Worked rounds on a nanobody against an SMI1/KNR4 family protein

The target is an SMI1/KNR4 family protein from Gammaproteobacteria; the sequence used may be one domain of it.

Target sequence: MNILQNLNSKLKIETSESAASSDAINILKQFSKIELPFDYCEIVSEMTEIEILVDNDRYFRIWSPDGCIEMNEAYQIQHYIPCSLAIGDDEGGSALIIMIGNKGFGLYKVDFGDLGFDDAEFISSSLRSLLVDGVGLEKI

Starting nanobody, the binder, numbered in order along the chain: QVQLQESGGGLVQAGGSLRLSCAASGSITNINVMGWYRQAPGKQREFVAISLPRSTRYAGSVKGRFTISRDNAKNTVYLQMNSLEPEDTAVYYCNVVYGLENYWGQGTQVTVSA

Every structure and every outcome below is computed, not measured, and any of them could be wrong.

1. The best design so far is the starting nanobody. Its V97 sits in CDR3, against Y75 on a helix of the target. What does the mutation V97Y do? Prediction: the variant ranks higher than the starting design and becomes the best design so far, so Y97 is carried forward. V97 only makes nonpolar contact with Y75. Y97 covers both A74 and Y75, and its side chain also hydrogen-bonds to the backbone of Y75 and to Y80. A likely reason is that tyrosine offers an aromatic ring and a polar hydroxyl together, where valine has only a small greasy surface. Not everything improves: R54 loses its salt bridge with the target's E73, though it now pairs with E70.

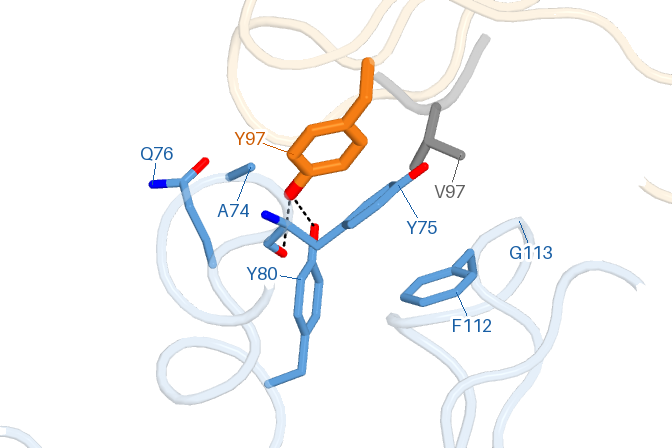
Close-up of V97Y, with the old side chain in gray, the new one in orange and the target's A74, Y75, Q76, Y80, F112 and G113 in blue. Each close-up shows one of several predicted models, with close polar atoms joined by dashes; the description keeps to bonds found in a majority of the models.

2. In CDR2, the binder's R54 lies beside E70, an acidic residue on a target helix. How does R54V compare with the best design so far? Prediction: it ranks far lower, and R54 stays. The arginine pairs its charge with E70, rests against it, and hydrogen-bonds to it through its own backbone. V54 keeps only that backbone hydrogen bond. The loss fits simple charge chemistry: valine is uncharged and cannot form a salt bridge with an acid. S55 gains a backbone hydrogen bond to E70, but this does not rescue the predicted rank.

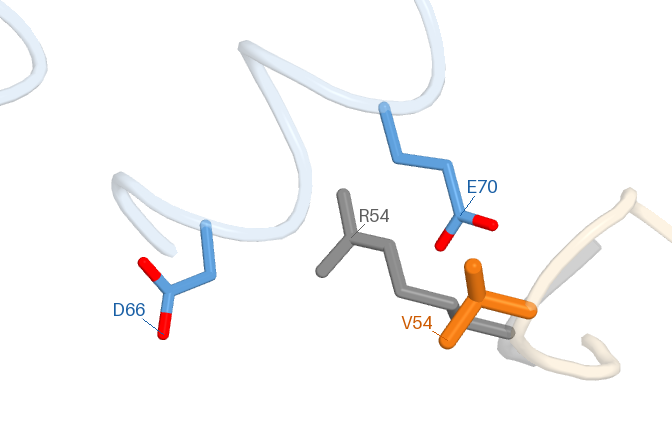
Close-up of R54V, with the target's D66 and E70 drawn.

3. V33 is a CDR1 residue of the binder that touches A74 and Y75, close to where Y97 also makes contact. What follows from V33A, which trims the side chain but keeps it nonpolar? Prediction: this variant ranks far lower than the best design so far, and V33 is kept. In the best design so far, valine fills space against A74 and Y75. With A33 the model no longer settles on a reliable placement of the binder, so there are no new contacts to compare. The smaller alanine probably leaves this nonpolar patch less well filled.

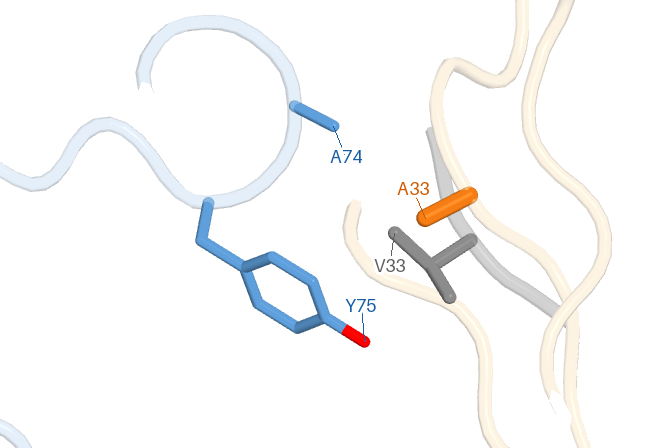
Close-up of V33A, with the target's A74 and Y75 drawn.

4. Return to position 54 in CDR2, facing E70. What happens with R54A, a smaller replacement than the valine tried before? Prediction: it ranks lower than the best design so far, though not by the large margin seen for R54V, and R54 remains. A54 holds the backbone hydrogen bond to E70 but loses the side-chain packing and the salt bridge. The missing positive charge is again a plausible cause. The contacts of A54 and V54 are the same, so they do not explain why valine fares worse than alanine.

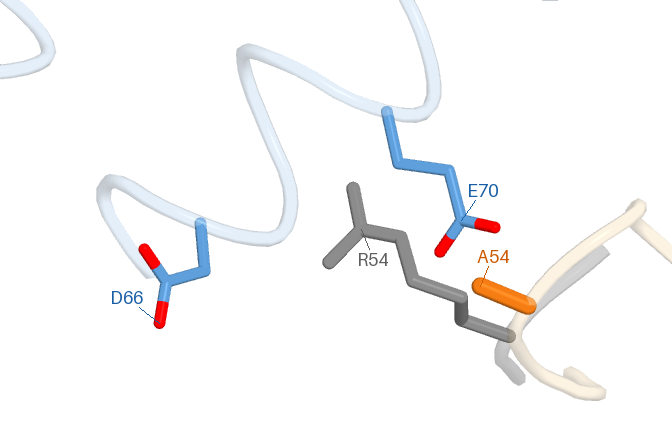
Close-up of R54A, with the target's D66 and E70 drawn.

5. Two CDR2 mutations now come together: L52H + R57S. L52 lies on the target's E70 and M71, while R57 reaches E49, W63 and M71. How does the pair rank? Prediction: far lower than the best design so far, and neither mutation is kept. Before the change, L52 supplies nonpolar contact and R57 forms a salt bridge with E49, despite sitting near the like-charged R61. The variant has no trustworthy modelled placement, so its new contacts cannot be read. Serine cannot replace arginine's charge, and histidine is more polar than leucine, but the round does not show which mutation does the harm.

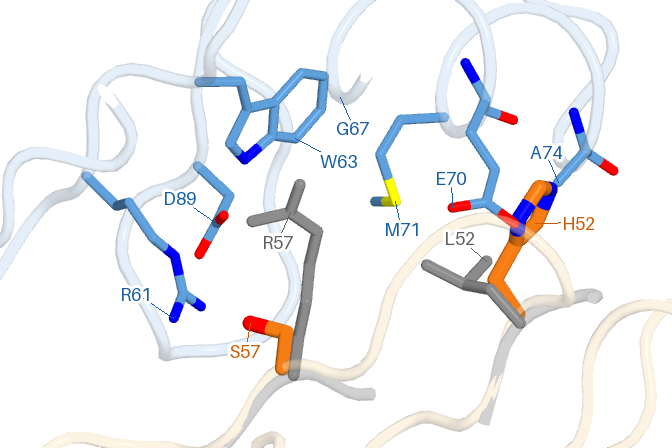
Close-up of L52H and R57S, the variant laid onto the earlier design's pose, with the target's R61, W63, G67, E70, M71, A74 and D89 drawn.

6. L100, in CDR3, touches Q76 and H79 and hydrogen-bonds to Y80 through its backbone. Does the binder tolerate L100T? Prediction: the mutation ranks far lower than the best design so far, and L100 is retained. The model gives no dependable arrangement for T100, so it cannot be said which of the old contacts survive. Threonine is smaller and more polar than leucine, which probably makes it a poorer nonpolar partner here.

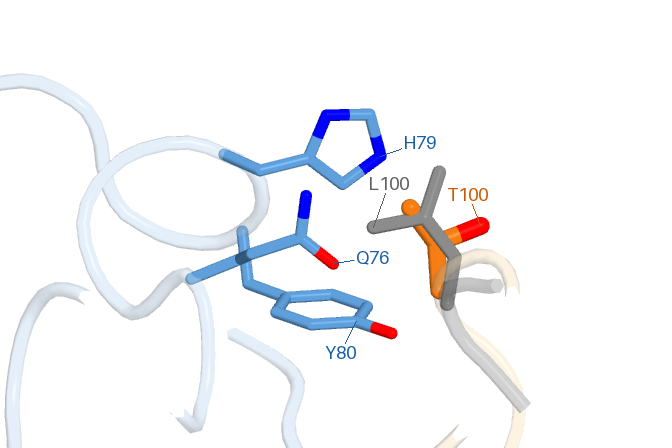
Close-up of L100T, with the target's Q76, H79 and Y80 drawn.

7. Position 54 can also be given a large aromatic side chain. Where does R54Y stand against the best design so far? Prediction: it ranks lower, and R54 is kept once more. Y54 still rests against E70 and still has the backbone hydrogen bond to it; what disappears is the salt bridge. Y97 even picks up contact with Y80. Since bulk and contact are retained, the lost charge pairing is the likeliest reason, and it fits the valine and alanine results too.

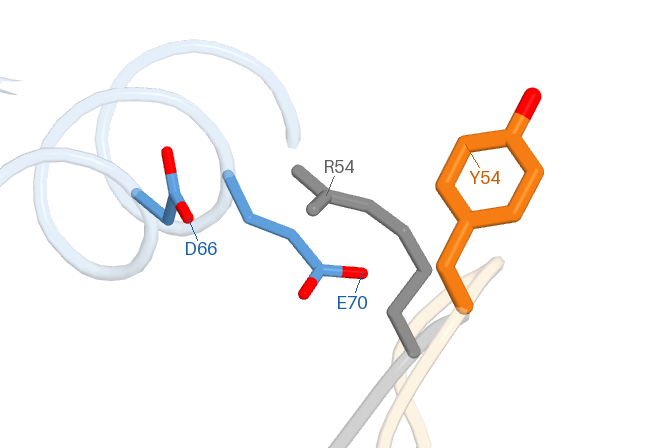
Close-up of R54Y, with the target's D66 and E70 drawn.

8. Y58, near the end of CDR2, meets the target's R61 through a backbone hydrogen bond alone. What does Y58K change? Prediction: the variant ranks higher and is the new best design so far, so K58 joins Y97. The direct contact is the same before and after: a backbone hydrogen bond to R61. Elsewhere, S55 gains a backbone hydrogen bond to E70, L100 touches Y80, and the side chain of N102 hydrogen-bonds to the backbone of G113. K63 is also no longer listed close to the like-charged R61. These shifts accompany the better rank, but nothing K58 itself touches explains it.

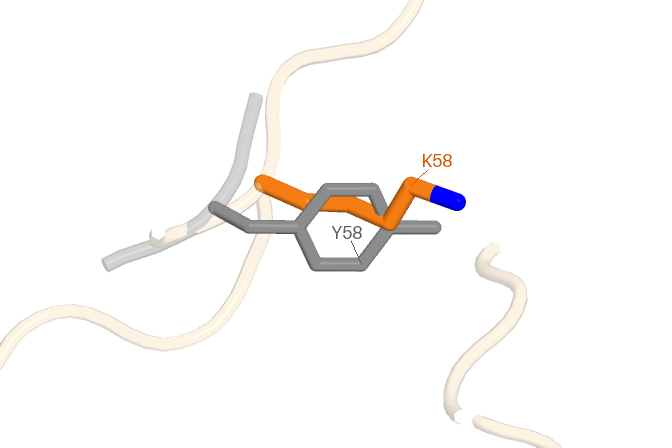
Close-up of Y58K, where no target residue is close enough to be drawn.

9. Two CDR3 residues change at once in Y97P + L100P. Y97 contacts Y75, Y80 and L115; L100 contacts Q76, H79 and Y80. What is the joint effect? Prediction: the pair ranks lower than the best design so far, and both original residues stay. P97 still touches Y75 but has neither of tyrosine's side-chain hydrogen bonds, to Y80 and to the backbone of Y75. P100 keeps only its contact with Y80, without the backbone hydrogen bond there. Proline's side chain has no polar group to stand in for tyrosine's hydroxyl, a probable part of the loss, though the two mutations cannot be judged separately.

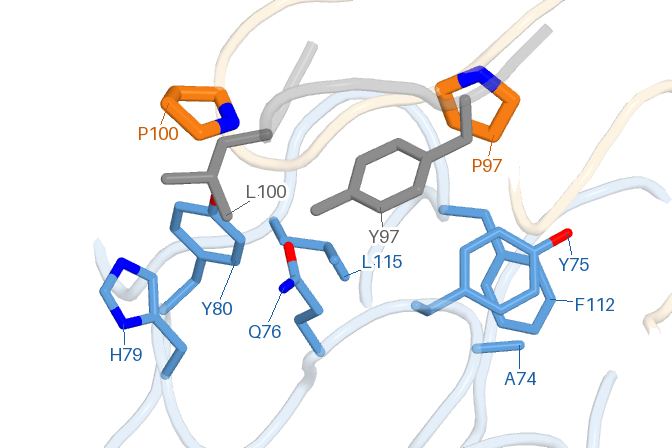
Close-up of Y97P and L100P, with the target's A74, Y75, Q76, H79, Y80, F112 and L115 drawn.

10. Consider L52R + S55D, both in CDR2 and both beside E70. How does this pair fare? Prediction: it ranks far lower than the best design so far, and L52 and S55 are restored. L52 had covered E70 and M71, while S55 had hydrogen-bonded to E70 through both side chain and backbone. The new pose is too uncertain to supply replacement contacts. D55 would put a negative charge near the negative E70, a plausible source of repulsion, but L52R may contribute as much or more.

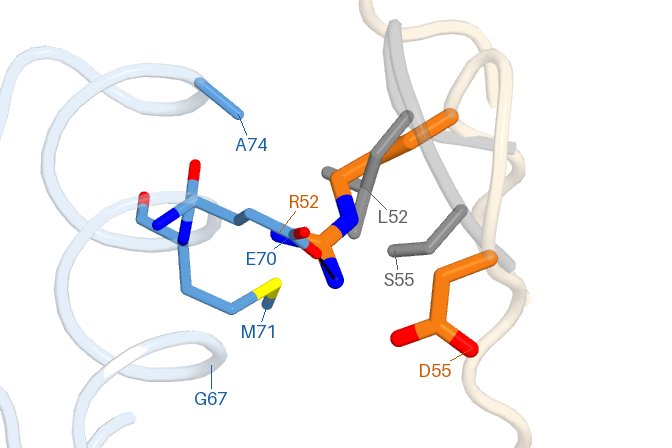
Close-up of L52R and S55D, with the target's G67, E70, M71 and A74 drawn.

11. Now S55 is tested alone, with S55G removing its side chain. What becomes of its link to E70? Prediction: the mutation ranks far lower than the best design so far, and S55 is kept. Both of serine's hydrogen bonds to E70 vanish, leaving G55 with only slight contact. Its neighbour R54 also loses its backbone hydrogen bond and its packing on E70. Glycine has no hydroxyl to offer, which probably matters beside this acid. New hydrogen bonds from G60 to E51 and from Y97 to Q76 do not make up for it in the predicted rank.

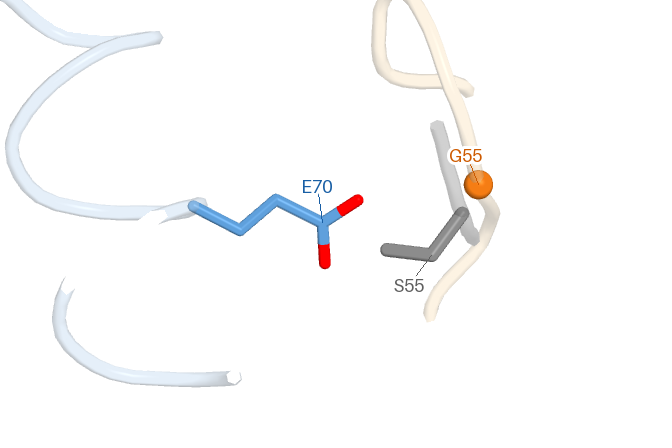
Close-up of S55G, with the target's E70 drawn.

12. R57 in CDR2 pairs with E49 and lies against W63 and M71. Is another positive side chain equivalent, as in R57K? Prediction: not quite; it ranks lower than the best design so far, and R57 remains. K57 keeps the salt bridge with E49 and the contacts with W63 and M71, and is no longer noted as crowding R61. L100 does lose its contact with Y80. The listed contacts at position 57 therefore give no clear reason for the drop.

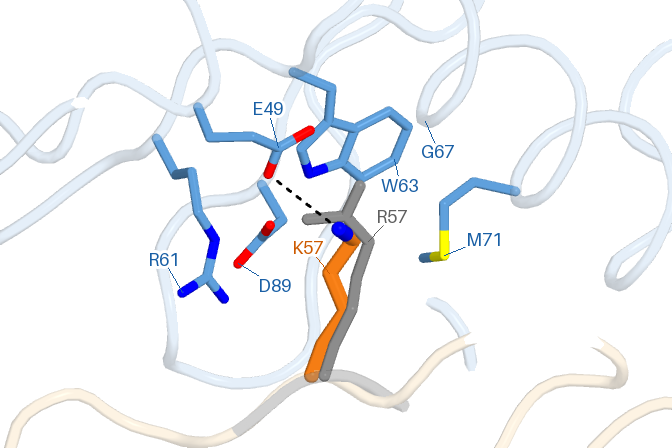
Close-up of R57K, with the target's E49, R61, W63, G67, M71 and D89 drawn.

13. Y97 is tested again, this time by Y97S, which keeps a hydroxyl but removes the aromatic ring. Is that enough? Prediction: the variant ranks lower than the best design so far, so Y97 stays. S97 only grazes Y75; the contact with L115 and the hydrogen bonds to Y80 and to the backbone of Y75 are gone. Serine is probably too small to do tyrosine's work. Contacts of R54 with E70 and of L100 with Q76 also disappear, while K63 gains a salt bridge with E17.

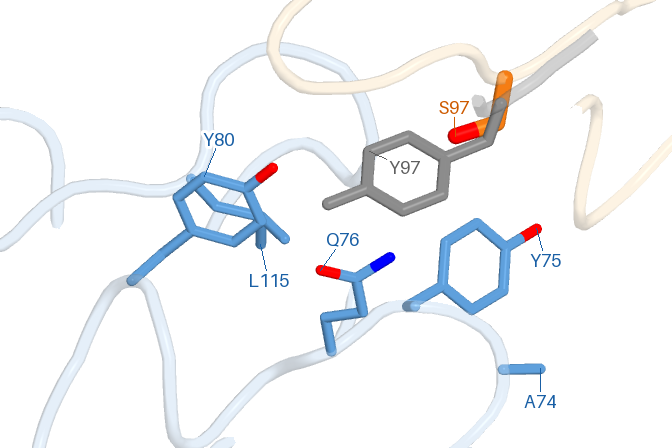
Close-up of Y97S, with the target's A74, Y75, Q76, Y80 and L115 drawn.

14. P53 in CDR2 lies at the margin of E70 and A74, while N102 in CDR3 meets F112 and G113 on a target loop. What does P53K + N102H do? Prediction: the pair ranks higher and becomes the best design so far, so K53 and H102 are both carried forward. K53 has only marginal contact with E70. H102 still lies on G113 and hydrogen-bonds to the backbone of F112, but not to that of G113. G60 gains a backbone-to-backbone hydrogen bond with E91, while L100 loses Y80. Lysine's positive charge may suit the acidic surroundings of E70, but the round cannot divide the credit between the two mutations.

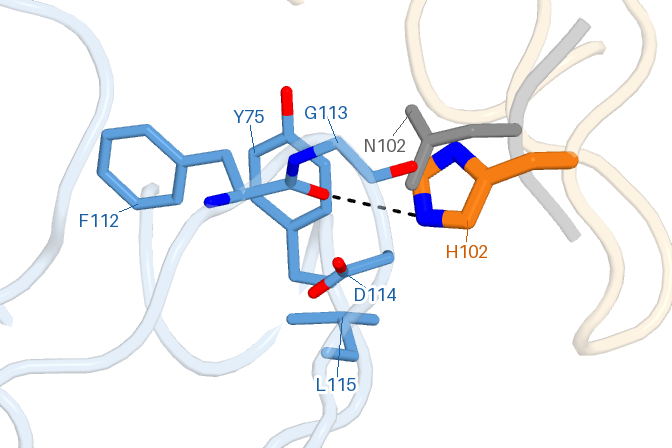
Close-up of N102H, with the target's Y75, F112, G113, D114 and L115 drawn.

15. Finally, two nonpolar residues are enlarged together: V33L + I50W. V33 touches A74 and Y75; I50, in CDR2, touches M71 and Y75. Is there room? Prediction: the pair ranks far lower than the best design so far, and V33 and I50 are kept. No reliable pose emerges for the variant, so the fate of the old contacts is unknown. Both new side chains are bigger, and crowding is a reasonable suspicion, but either mutation could be responsible.

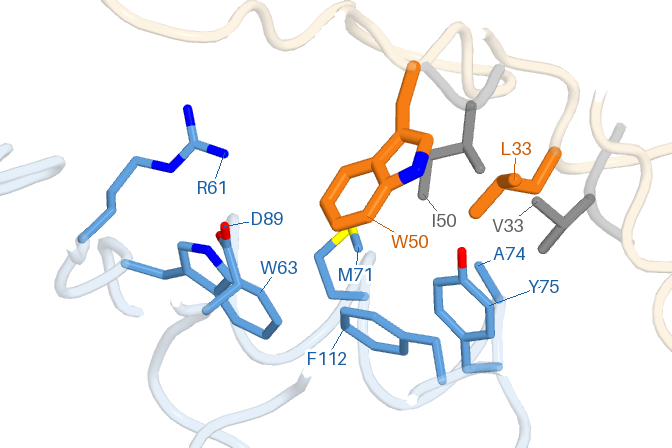
Close-up of V33L and I50W, with the target's R61, W63, M71, A74, Y75, D89 and F112 drawn.

The best design overall is the one from round 14, carrying V97Y + Y58K + P53K + N102H. It is predicted to rank far higher than the starting nanobody, with a confident modelled interface.

Final nanobody sequence: QVQLQESGGGLVQAGGSLRLSCAASGSITNINVMGWYRQAPGKQREFVAISLKRSTRKAGSVKGRFTISRDNAKNTVYLQMNSLEPEDTAVYYCNVYYGLEHYWGQGTQVTVSA

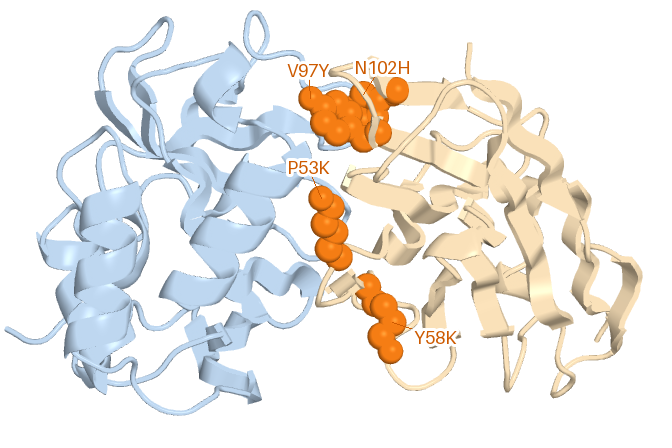
The whole final complex, with the target in pale blue, the binder in pale orange and the side chains that differ from the start as orange spheres.

What does this target want from a binder? The predictions favor a nonpolar and aromatic centre against the helix around M71, A74 and Y75, edged by residues that suit its acids. At 97, tyrosine is favored over valine and serine, and it also outranks proline when L100P comes along. At 33, valine is favored over alanine; leucine was tried only beside I50W. At 100, leucine is favored over threonine. L52 and I50 make nonpolar contacts worth keeping, but neither was tested alone.

Near E70, the predictions favor arginine at 54 over valine, alanine and tyrosine, and serine at 55 over glycine. The final model no longer lists a salt bridge for R54, so charge pairing is only a partial account. At 57, arginine is favored even over lysine, for reasons the contacts leave open. Lysine at 58 is favored over tyrosine, also without a direct explanation, and K53 and H102 are supported only as a pair.

The changes to avoid, on these predictions, are trimming V33 or L100, removing the charge at 54 and stripping the side chain from S55. An acid at 55 is also a doubtful choice beside E70, though it was seen only together with L52R.